# A nanobody against Nuclear receptor 2C2-associated protein

One tyrosine stands apart in this site on Nuclear receptor 2C2-associated protein: it is the only strand residue in a surface made mostly of loops.

Target sequence: MNVLTNVKFTCRVSSVLNKDVKQYGKQYMFDQNDDTSWSSDEGTPQWIIMTLDEPQTVTGLSLQFQGGFSGQQFTALVYSHSREGEPTYQETFYPEDINSPQRFYFKDASLTKSCSKIKLVFESMSDLFGRIIVYNFQILS

Starting nanobody: QVQLVESGGGLVQVGGSLRLSCVVSGSFSTFILIGWYRQAPGKRREMVADISGSGGTSYAGSVKGRFTISRDNAKKTSYLQMNNVKPEDTGVYYCRLVGRNSYWGQGTQVTVSS

This is the structural model for those sequences.
Amino acid sequence: MNVLTNVKFTCRVSSVLNKDVKQYGKQYMFDQNDDTSWSSDEGTPQWIIMTLDEPQTVTGLSLQFQGGFSGQQFTALVYSHSREGEPTYQETFYPEDINSPQRFYFKDASLTKSCSKIKLVFESMSDLFGRIIVYNFQILS
Amino acid sequence: QVQLVESGGGLVQVGGSLRLSCVVSGSFSTFILIGWYRQAPGKRREMVADISGSGGTSYAGSVKGRFTISRDNAKKTSYLQMNNVKPEDTGVYYCRLVGRNSYWGQGTQVTVSS
């Protein structure tokens, strides 16, 4: 179940292709529209930061990339509160370079029962210039 | 339902110029990038250049300064202007539409001769 349908949240991203937030902005990861996406600018790392207005029990993530513009390796950092500090859990995942949605479940979900912030850090992309394209992003309970 | 057709390939002398066209047809709502790729005999297909819906461009290092990608939205066409061509530019050139799905053309042959 996608927790983002049940809680107010804010999202920040590392960059937007050509700084054109109107066409390629972060909002397009959450609009349930397969024709729109967040598309980053060049560089590494790329990242997504989600801040939830109320703590949520989370067990995993769902990400849908464009093949050739996927995050080949990312670390998820899970926080029990939104202020600065150490994550309560972190785990590294290795997505396939494909167009279909992919689910990533935390190995120790007992440490992610009270998530107020989650950061995804993409250190490696399949694109030569470090661009990432994300059509859909969900936080799973 | 989306089709891409490349044209303009052919034989060109070293140091010469050639202009490739990619016409996009069919029903699609948006795109992120239109790109040109090439494949030389015995090699993997490689990125050459791409252009975003906002007009921003990226070029592979081997073609930067020699090739120019552009587009004409009214004609739904992307162009690849190839100047000062080298023998290593020989190959089949493909265009790609990056959006909800990724679509490829059938390719156009470019052969650089001395």

Nothing here is measured in a laboratory: the structures are predicted, and each outcome is computed from them. Each step alters the incumbent, the best design so far. Numbering is sequential along each chain rather than by antibody convention, and residues belong to the binder unless marked as the target's.

## The three CDR loops and target Y135

Step 1. What's the likely effect of I to L at position 32, G to Y at 56 and R to G at 96? In CDR1, I32 rests against target I133 and Y135. In CDR2, G56 grazes target N18, and in CDR3, R96 hydrogen-bonds to the backbone of target G67.

Result: Likely a large loss in binding. No reliable complex is predicted, so there are no contacts to show which substitution is responsible.

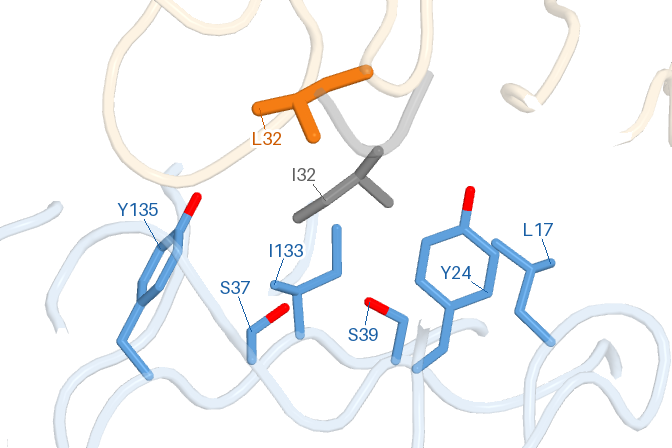
I to L at 32 is overlaid on the earlier pose near target I133 and Y135, with the old side chain gray, the new orange and target residues blue. These views use one predicted model apiece and draw its polar contacts as dashes; a bond that most other predictions lack is treated as absent in the text.

Step 2. Do G to N at position 56, G to P at 99 and R to K at 100 impair binding? G56 lies at the margin, while CDR3's G99 and R100 make backbone hydrogen bonds to target Y135. R100 also leans on target D34.

Result: Yes, predicted binding is severely impaired. The binder's placement becomes uncertain, perhaps because proline's ring restricts the backbone where CDR3 meets the tyrosine.

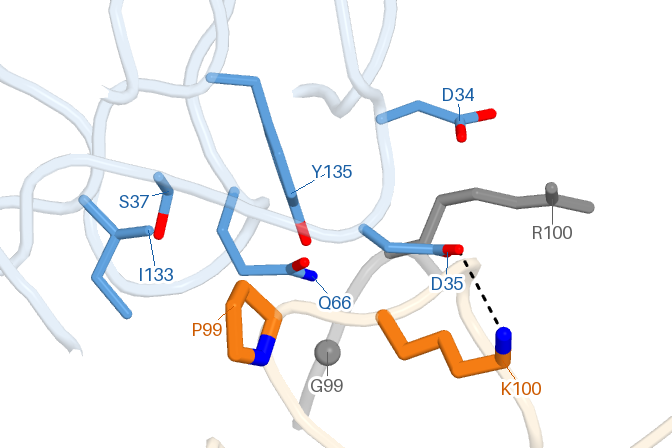
R to K at 100 and G to P at 99 appear with target D34 and Y135.

Step 3. Do I to Q at position 32, G to N at 53 and G to S at 99 compromise binding relative to the incumbent? I32 contacts target I133 and Y135, while G53 (CDR2) and G99 make backbone hydrogen bonds to target Y24 and Y135, respectively.

Result: Yes, they are predicted to compromise it. Without a dependable pose, the cause stays open.

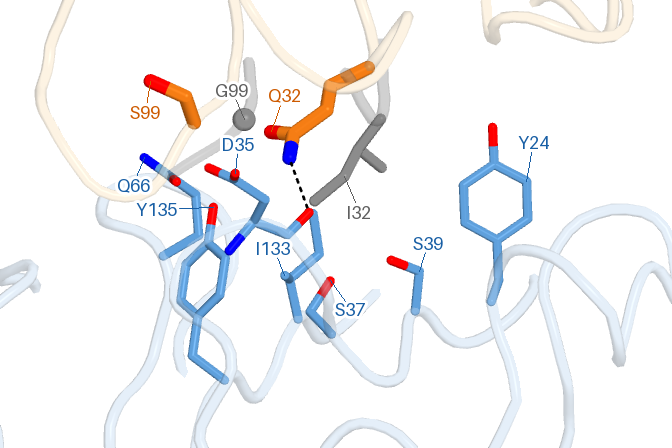
I to Q at 32 and G to S at 99 appear with target Y24, I133 and Y135.

Step 4. Is there any binding benefit from T to S at position 30, Y to V at 59 and G to L at 99? T30 (CDR1) and Y59 (CDR2) only brush target D35 and F129, respectively. G99 has its backbone bond to target Y135.

Result: Yes, a large predicted benefit, and all three substitutions enter the incumbent. The new residues keep the same contacts. Elsewhere, F31 gains a backbone hydrogen bond to target Y24 and S58 a hydrogen bond to target R131, while V98 leaves target F69. Replacing flexible glycine may steady CDR3, though its share cannot be separated.

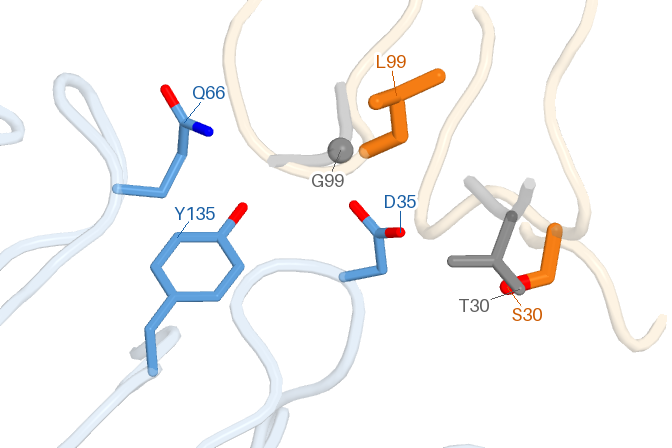
G to L at 99 and T to S at 30 appear with target D35, Q66 and Y135.

## Around the target's aspartates

Step 5. Is the variant with S to E at position 54 and L to A at 99 worth pursuing for binding? S54 in CDR2 sits against target D20 and hydrogen-bonds to it. L99 makes a backbone bond to target Y135.

Result: No, it is predicted to bind far worse. E54 hydrogen-bonds to target N18 and Q23, and A99 adds a backbone bond to target Q66. However, E54 puts negative charge beside target D20, and repulsion may explain why S52 and G53 lose their hold on target L17 and Y24.

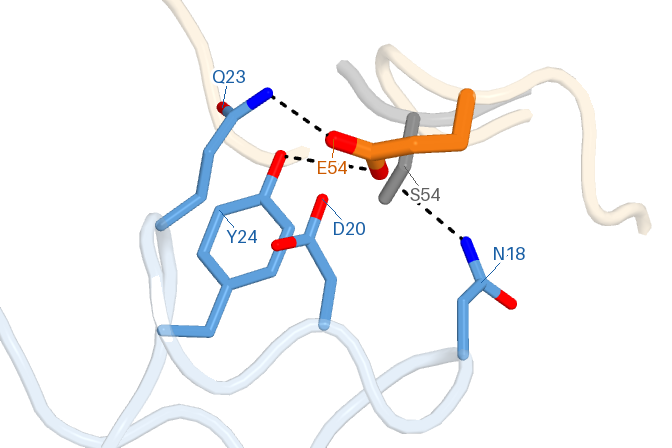
S to E at 54 is shown among target N18, D20 and Q23.

Step 6. What's the likely effect of D to W at position 50, V to M at 98 and R to I at 100? D50 (CDR2) and R100 form salt bridges with target R131 and D34, respectively. V98 lies against target Q66.

Result: Likely a large loss in binding. No convincing pose emerges, plausibly because hydrophobic side chains cannot replace either charge pair.

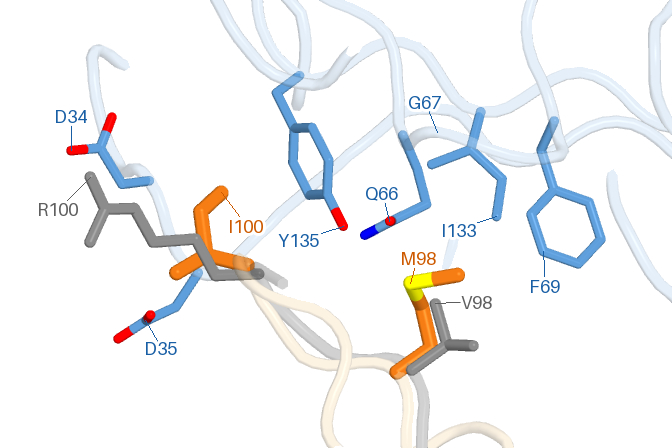
R to I at 100 and V to M at 98 are overlaid on the earlier pose near target D34 and Q66.

Step 7. Do F to M at position 31 and R to P at 100 impair binding? F31 has a backbone bond to target Y24. Besides its salt bridge, R100 makes backbone bonds to target Q66, N99 and Y135.

Result: Yes, modelled binding is badly impaired, and the complex is uncertain. Proline has neither a positive charge nor an amide hydrogen, so it could undo several of those interactions.

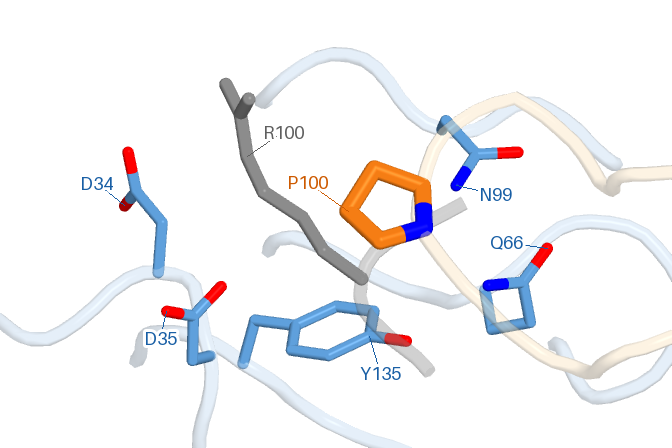
R to P at 100 is overlaid on the earlier pose near target D34, N99 and Y135.

Step 8. Do G to N at position 53, L to P at 99 and N to R at 101 compromise binding? G53 and L99 make backbone bonds to target Y24 and Y135, respectively, and CDR3's N101 hydrogen-bonds to target N99.

Result: Yes, predicted binding falls steeply, with no trustworthy pose. A proline in CDR3 is again a suspect, though not an isolated one.

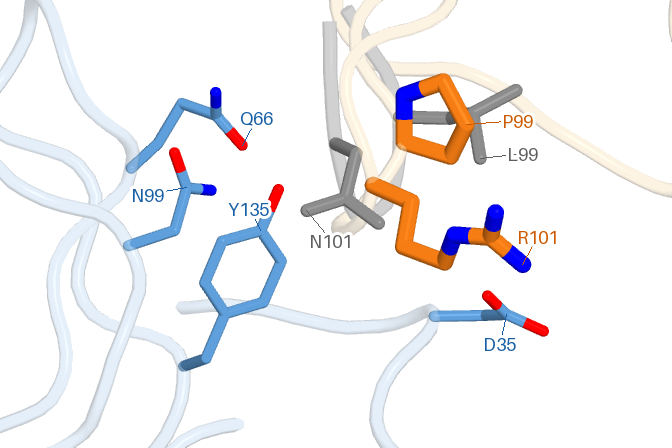
N to R at 101 and L to P at 99 appear with target Q66, N99 and Y135.

Step 9. Is there any binding benefit from G to L at position 53, S to N at 54 and R to H at 100? The old residues bond to target Y24, D20 and D34, respectively.

Result: None; the set is a predicted liability. L53 and N54 keep their hydrogen bonds, though N54 no longer packs against target D20. H100 still contacts target D34 but loses the salt bridge and the backbone bonds to target Q66 and N99. Shorter, mostly neutral histidine probably suits this acidic patch less well.

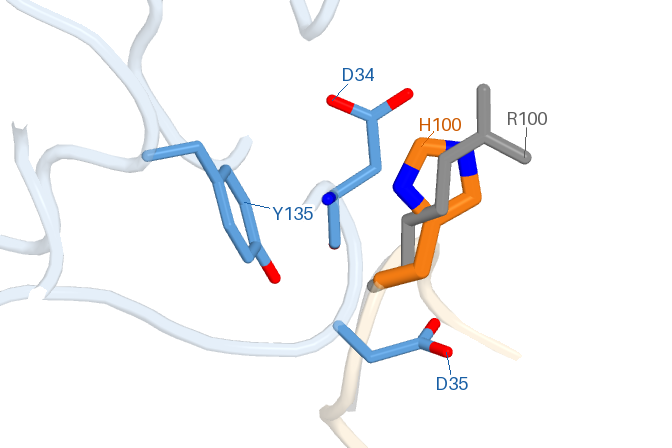
R to H at 100 is shown beside target D34, D35 and Y135.

## Around target Q66, F69 and F129

Step 10. Is the variant with L to F at position 33, G to F at 56 and R to L at 96 worth pursuing? L33 in CDR1 rests on target F69, G56 skims target N18, and R96 bonds to the backbone of target G67.

Result: No, it is expected to bind far worse. The added rings may crowd the interface, but no reliable pose is available to confirm that.

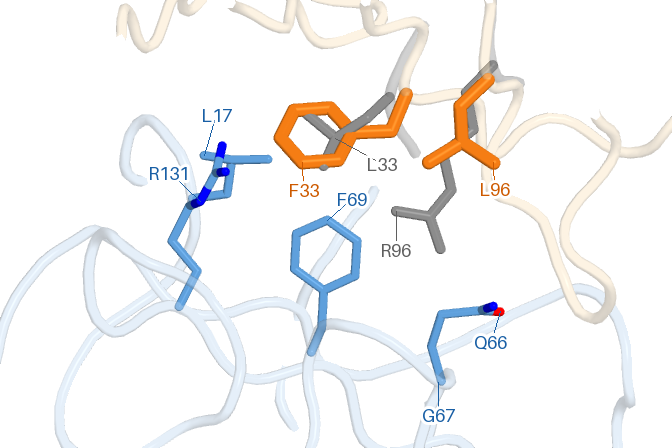
L to F at 33 and R to L at 96 appear with target G67 and F69.

Step 11. What's the likely effect of G to S at position 53, V to I at 98 and N to R at 101? G53 bonds to target Y24, V98 contacts target Q66, and N101 bonds to target N99.

Result: Likely a large loss in binding. S53 hydrogen-bonds to target Q23 and Y24, I98 adds packing against target F69, and R101 keeps only glancing contacts. These changes do not explain so large a drop.

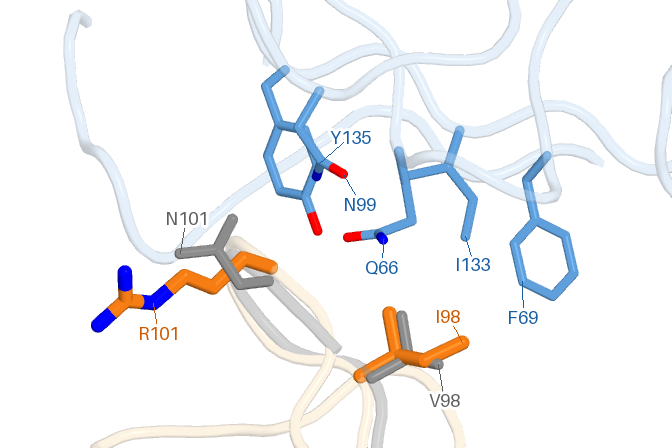
V to I at 98 and N to R at 101 appear with target Q66, F69 and N99.

Step 12. Do G to P at position 56, S to N at 58 and N to E at 101 impair binding? G56 is marginal, and N101 bonds to target N99. S58 in CDR2 hydrogen-bonds to target E42 and R131 while touching target F129.

Result: Yes, predicted binding is greatly impaired, and the binder finds no settled position. Asparagine may not fit serine's polar niche, or proline may distort CDR2.

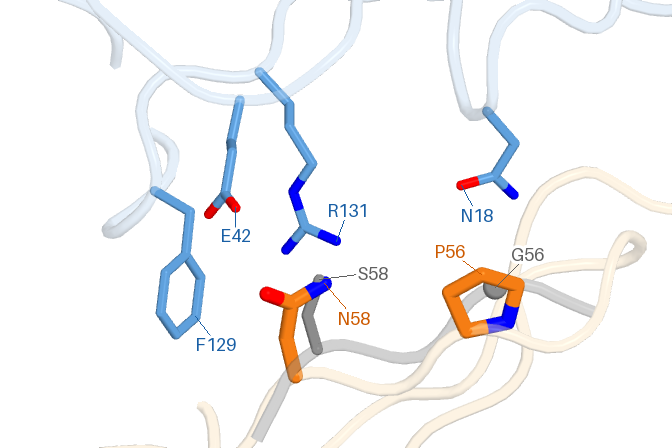
S to N at 58 and G to P at 56 appear with target E42, F129 and R131.

Step 13. Do F to Y at position 31 and N to T at 101 compromise binding relative to the incumbent? F31 makes a backbone bond to target Y24, and N101 bonds to target N99.

Result: No, this is a predicted improvement, and both substitutions carry forward. Y31 keeps the backbone bond, T101 only skirts target Q66, N99 and Y135, and R100 gains packing against target D35. The hydrogen bond at 101 seems dispensable, and the gain may reflect a better seated R100.

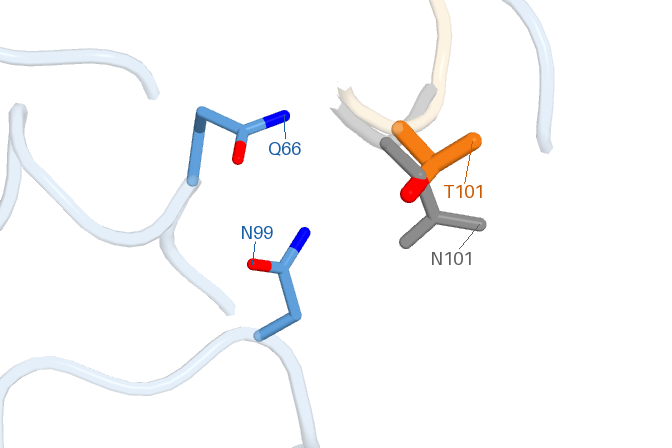
N to T at 101 is shown near target Q66 and N99.

## The rim and the surface around target Y24

Step 14. Is there any binding benefit from T to I at position 57 and L to N at 99? T57 in CDR2 grazes target E42, and L99 has its backbone bond to target Y135.

Result: None; computed binding weakens. I57 makes no lasting contact, and the asparagine at 99 only brushes target D35 and Y135. Leucine may support the loop's shape better, although either substitution could be responsible.

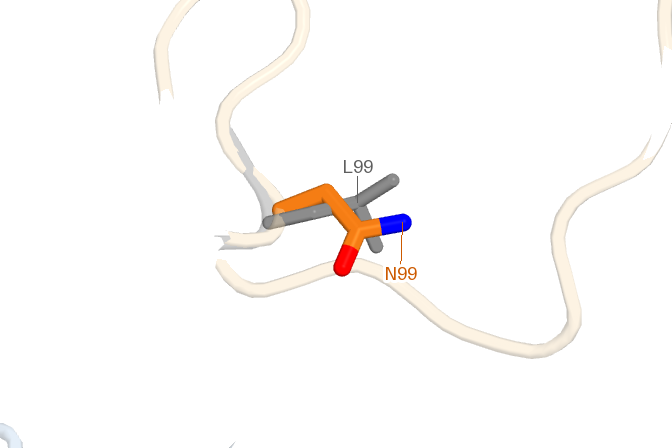
L to N at 99 is shown with no target residue near enough to draw.

Step 15. Is the variant with I to F at position 32, S to T at 52 and S to W at 54 worth pursuing? I32 now contacts target Y24 and I133. S52 touches target L17 and bonds to target N18, while S54 nestles against target N18 and D20, bonding to the latter.

Result: No, it is predicted to bind far worse, with no credible pose. All three side chains grow, which suggests crowding.

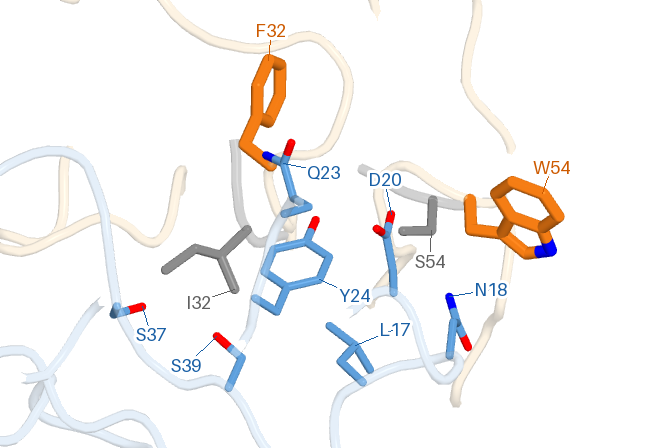
I to F at 32 and S to W at 54 appear with target N18, D20 and Y24.

Step 16. What's the likely effect of S to D at position 30, S to I at 58 and V to L at 98? S30 lightly touches target Q23, S58 bonds to target E42 and R131, and V98 meets target Q66.

Result: Likely a large loss in binding, with the complex unresolved. One plausible cause is that isoleucine lacks the hydroxyl serine offers those charged partners.

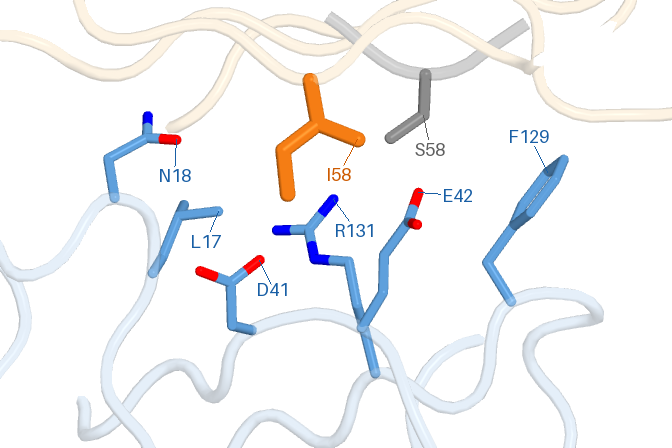
S to I at 58 is shown among target E42, F129 and R131.

Step 17. Do G to S at position 53, V to Y at 59 and T to G at 101 impair binding? G53 has its backbone bond to target Y24, V59 grazes target F129, and T101 skirts target Q66, N99 and Y135.

Result: Yes, modelled binding is heavily impaired. S53 bonds to target Q23 and Y24, G101 makes a backbone bond to target Q66, and Y59 stays peripheral. Yet Y31 loses its bond to target Y24, and S52 and S54 lose packing against target L17 and N18, suggesting that the loops shift unfavorably.

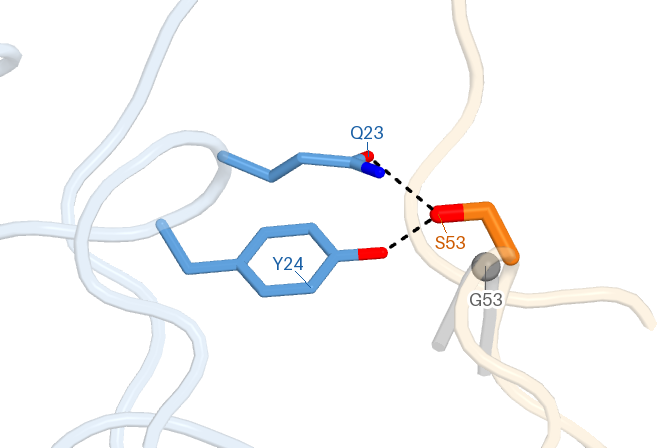
G to S at 53 is shown beside target Q23 and Y24.

Step 18. Do I to T at position 32, G to N at 53 and R to H at 96 compromise binding? I32 rests against target Y24 and I133, G53 bonds to target Y24, and R96 bonds to the backbone of target G67.

Result: No, this is a predicted improvement and becomes the incumbent. N53 keeps the backbone bond and adds a hydrogen bond to target Q23, while T32 and H96 make only light contact. V98 regains target F69 and R100 gains a backbone bond to target N99, though L99 loses its bond to target Y135. N53 also appears in the losing steps 3 and 8, so the benefit may depend on the combination.

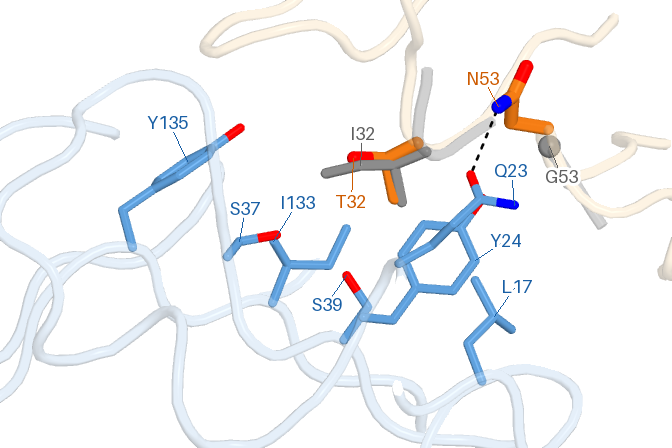
I to T at 32 and G to N at 53 appear with target Q23, Y24 and I133.

## The whole interface

The best design combines steps 4, 13 and 18. Its interface is confidently modelled, and it is predicted to bind far better than the starting nanobody.

Final sequence: QVQLVESGGGLVQVGGSLRLSCVVSGSFSSYTLIGWYRQAPGKRREMVADISNSGGTSVAGSVKGRFTISRDNAKKTSYLQMNNVKPEDTGVYYCHLVLRTSYWGQGTQVTVSS

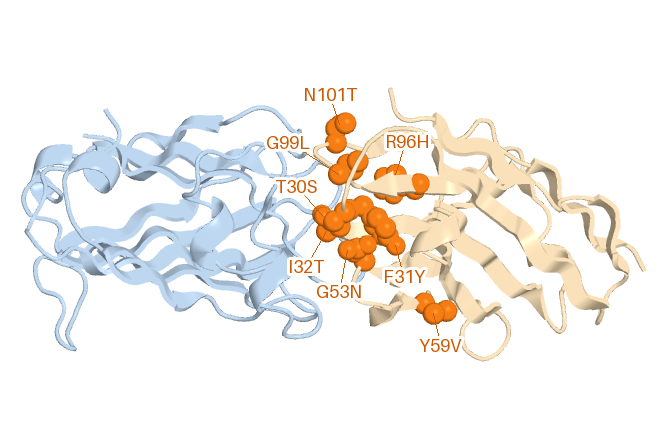
The final complex shows the target in pale blue and the binder in pale orange, with side chains changed from the start as orange spheres.

The predictions favor two complementary charges: D50 against target R131, and R100 beside target D34 and D35, with backbone bonds to target N99 and Y135. Aliphatic L33 and V98 cover target F69, and framework M47 covers target F129. CDR2 appears to need compact polar side chains, with S52, N53 and S54 facing target N18, D20 and Q23, and S58 bridging target E42 and R131.

The predictions also favor keeping leucine at 99 and threonine at 101. They argue against proline at 99 or 100, any tested replacement of R100, negative charge at 54, and extra bulk at 52, 54 or 58. Because every step changes several residues, each of these preferences remains an inference.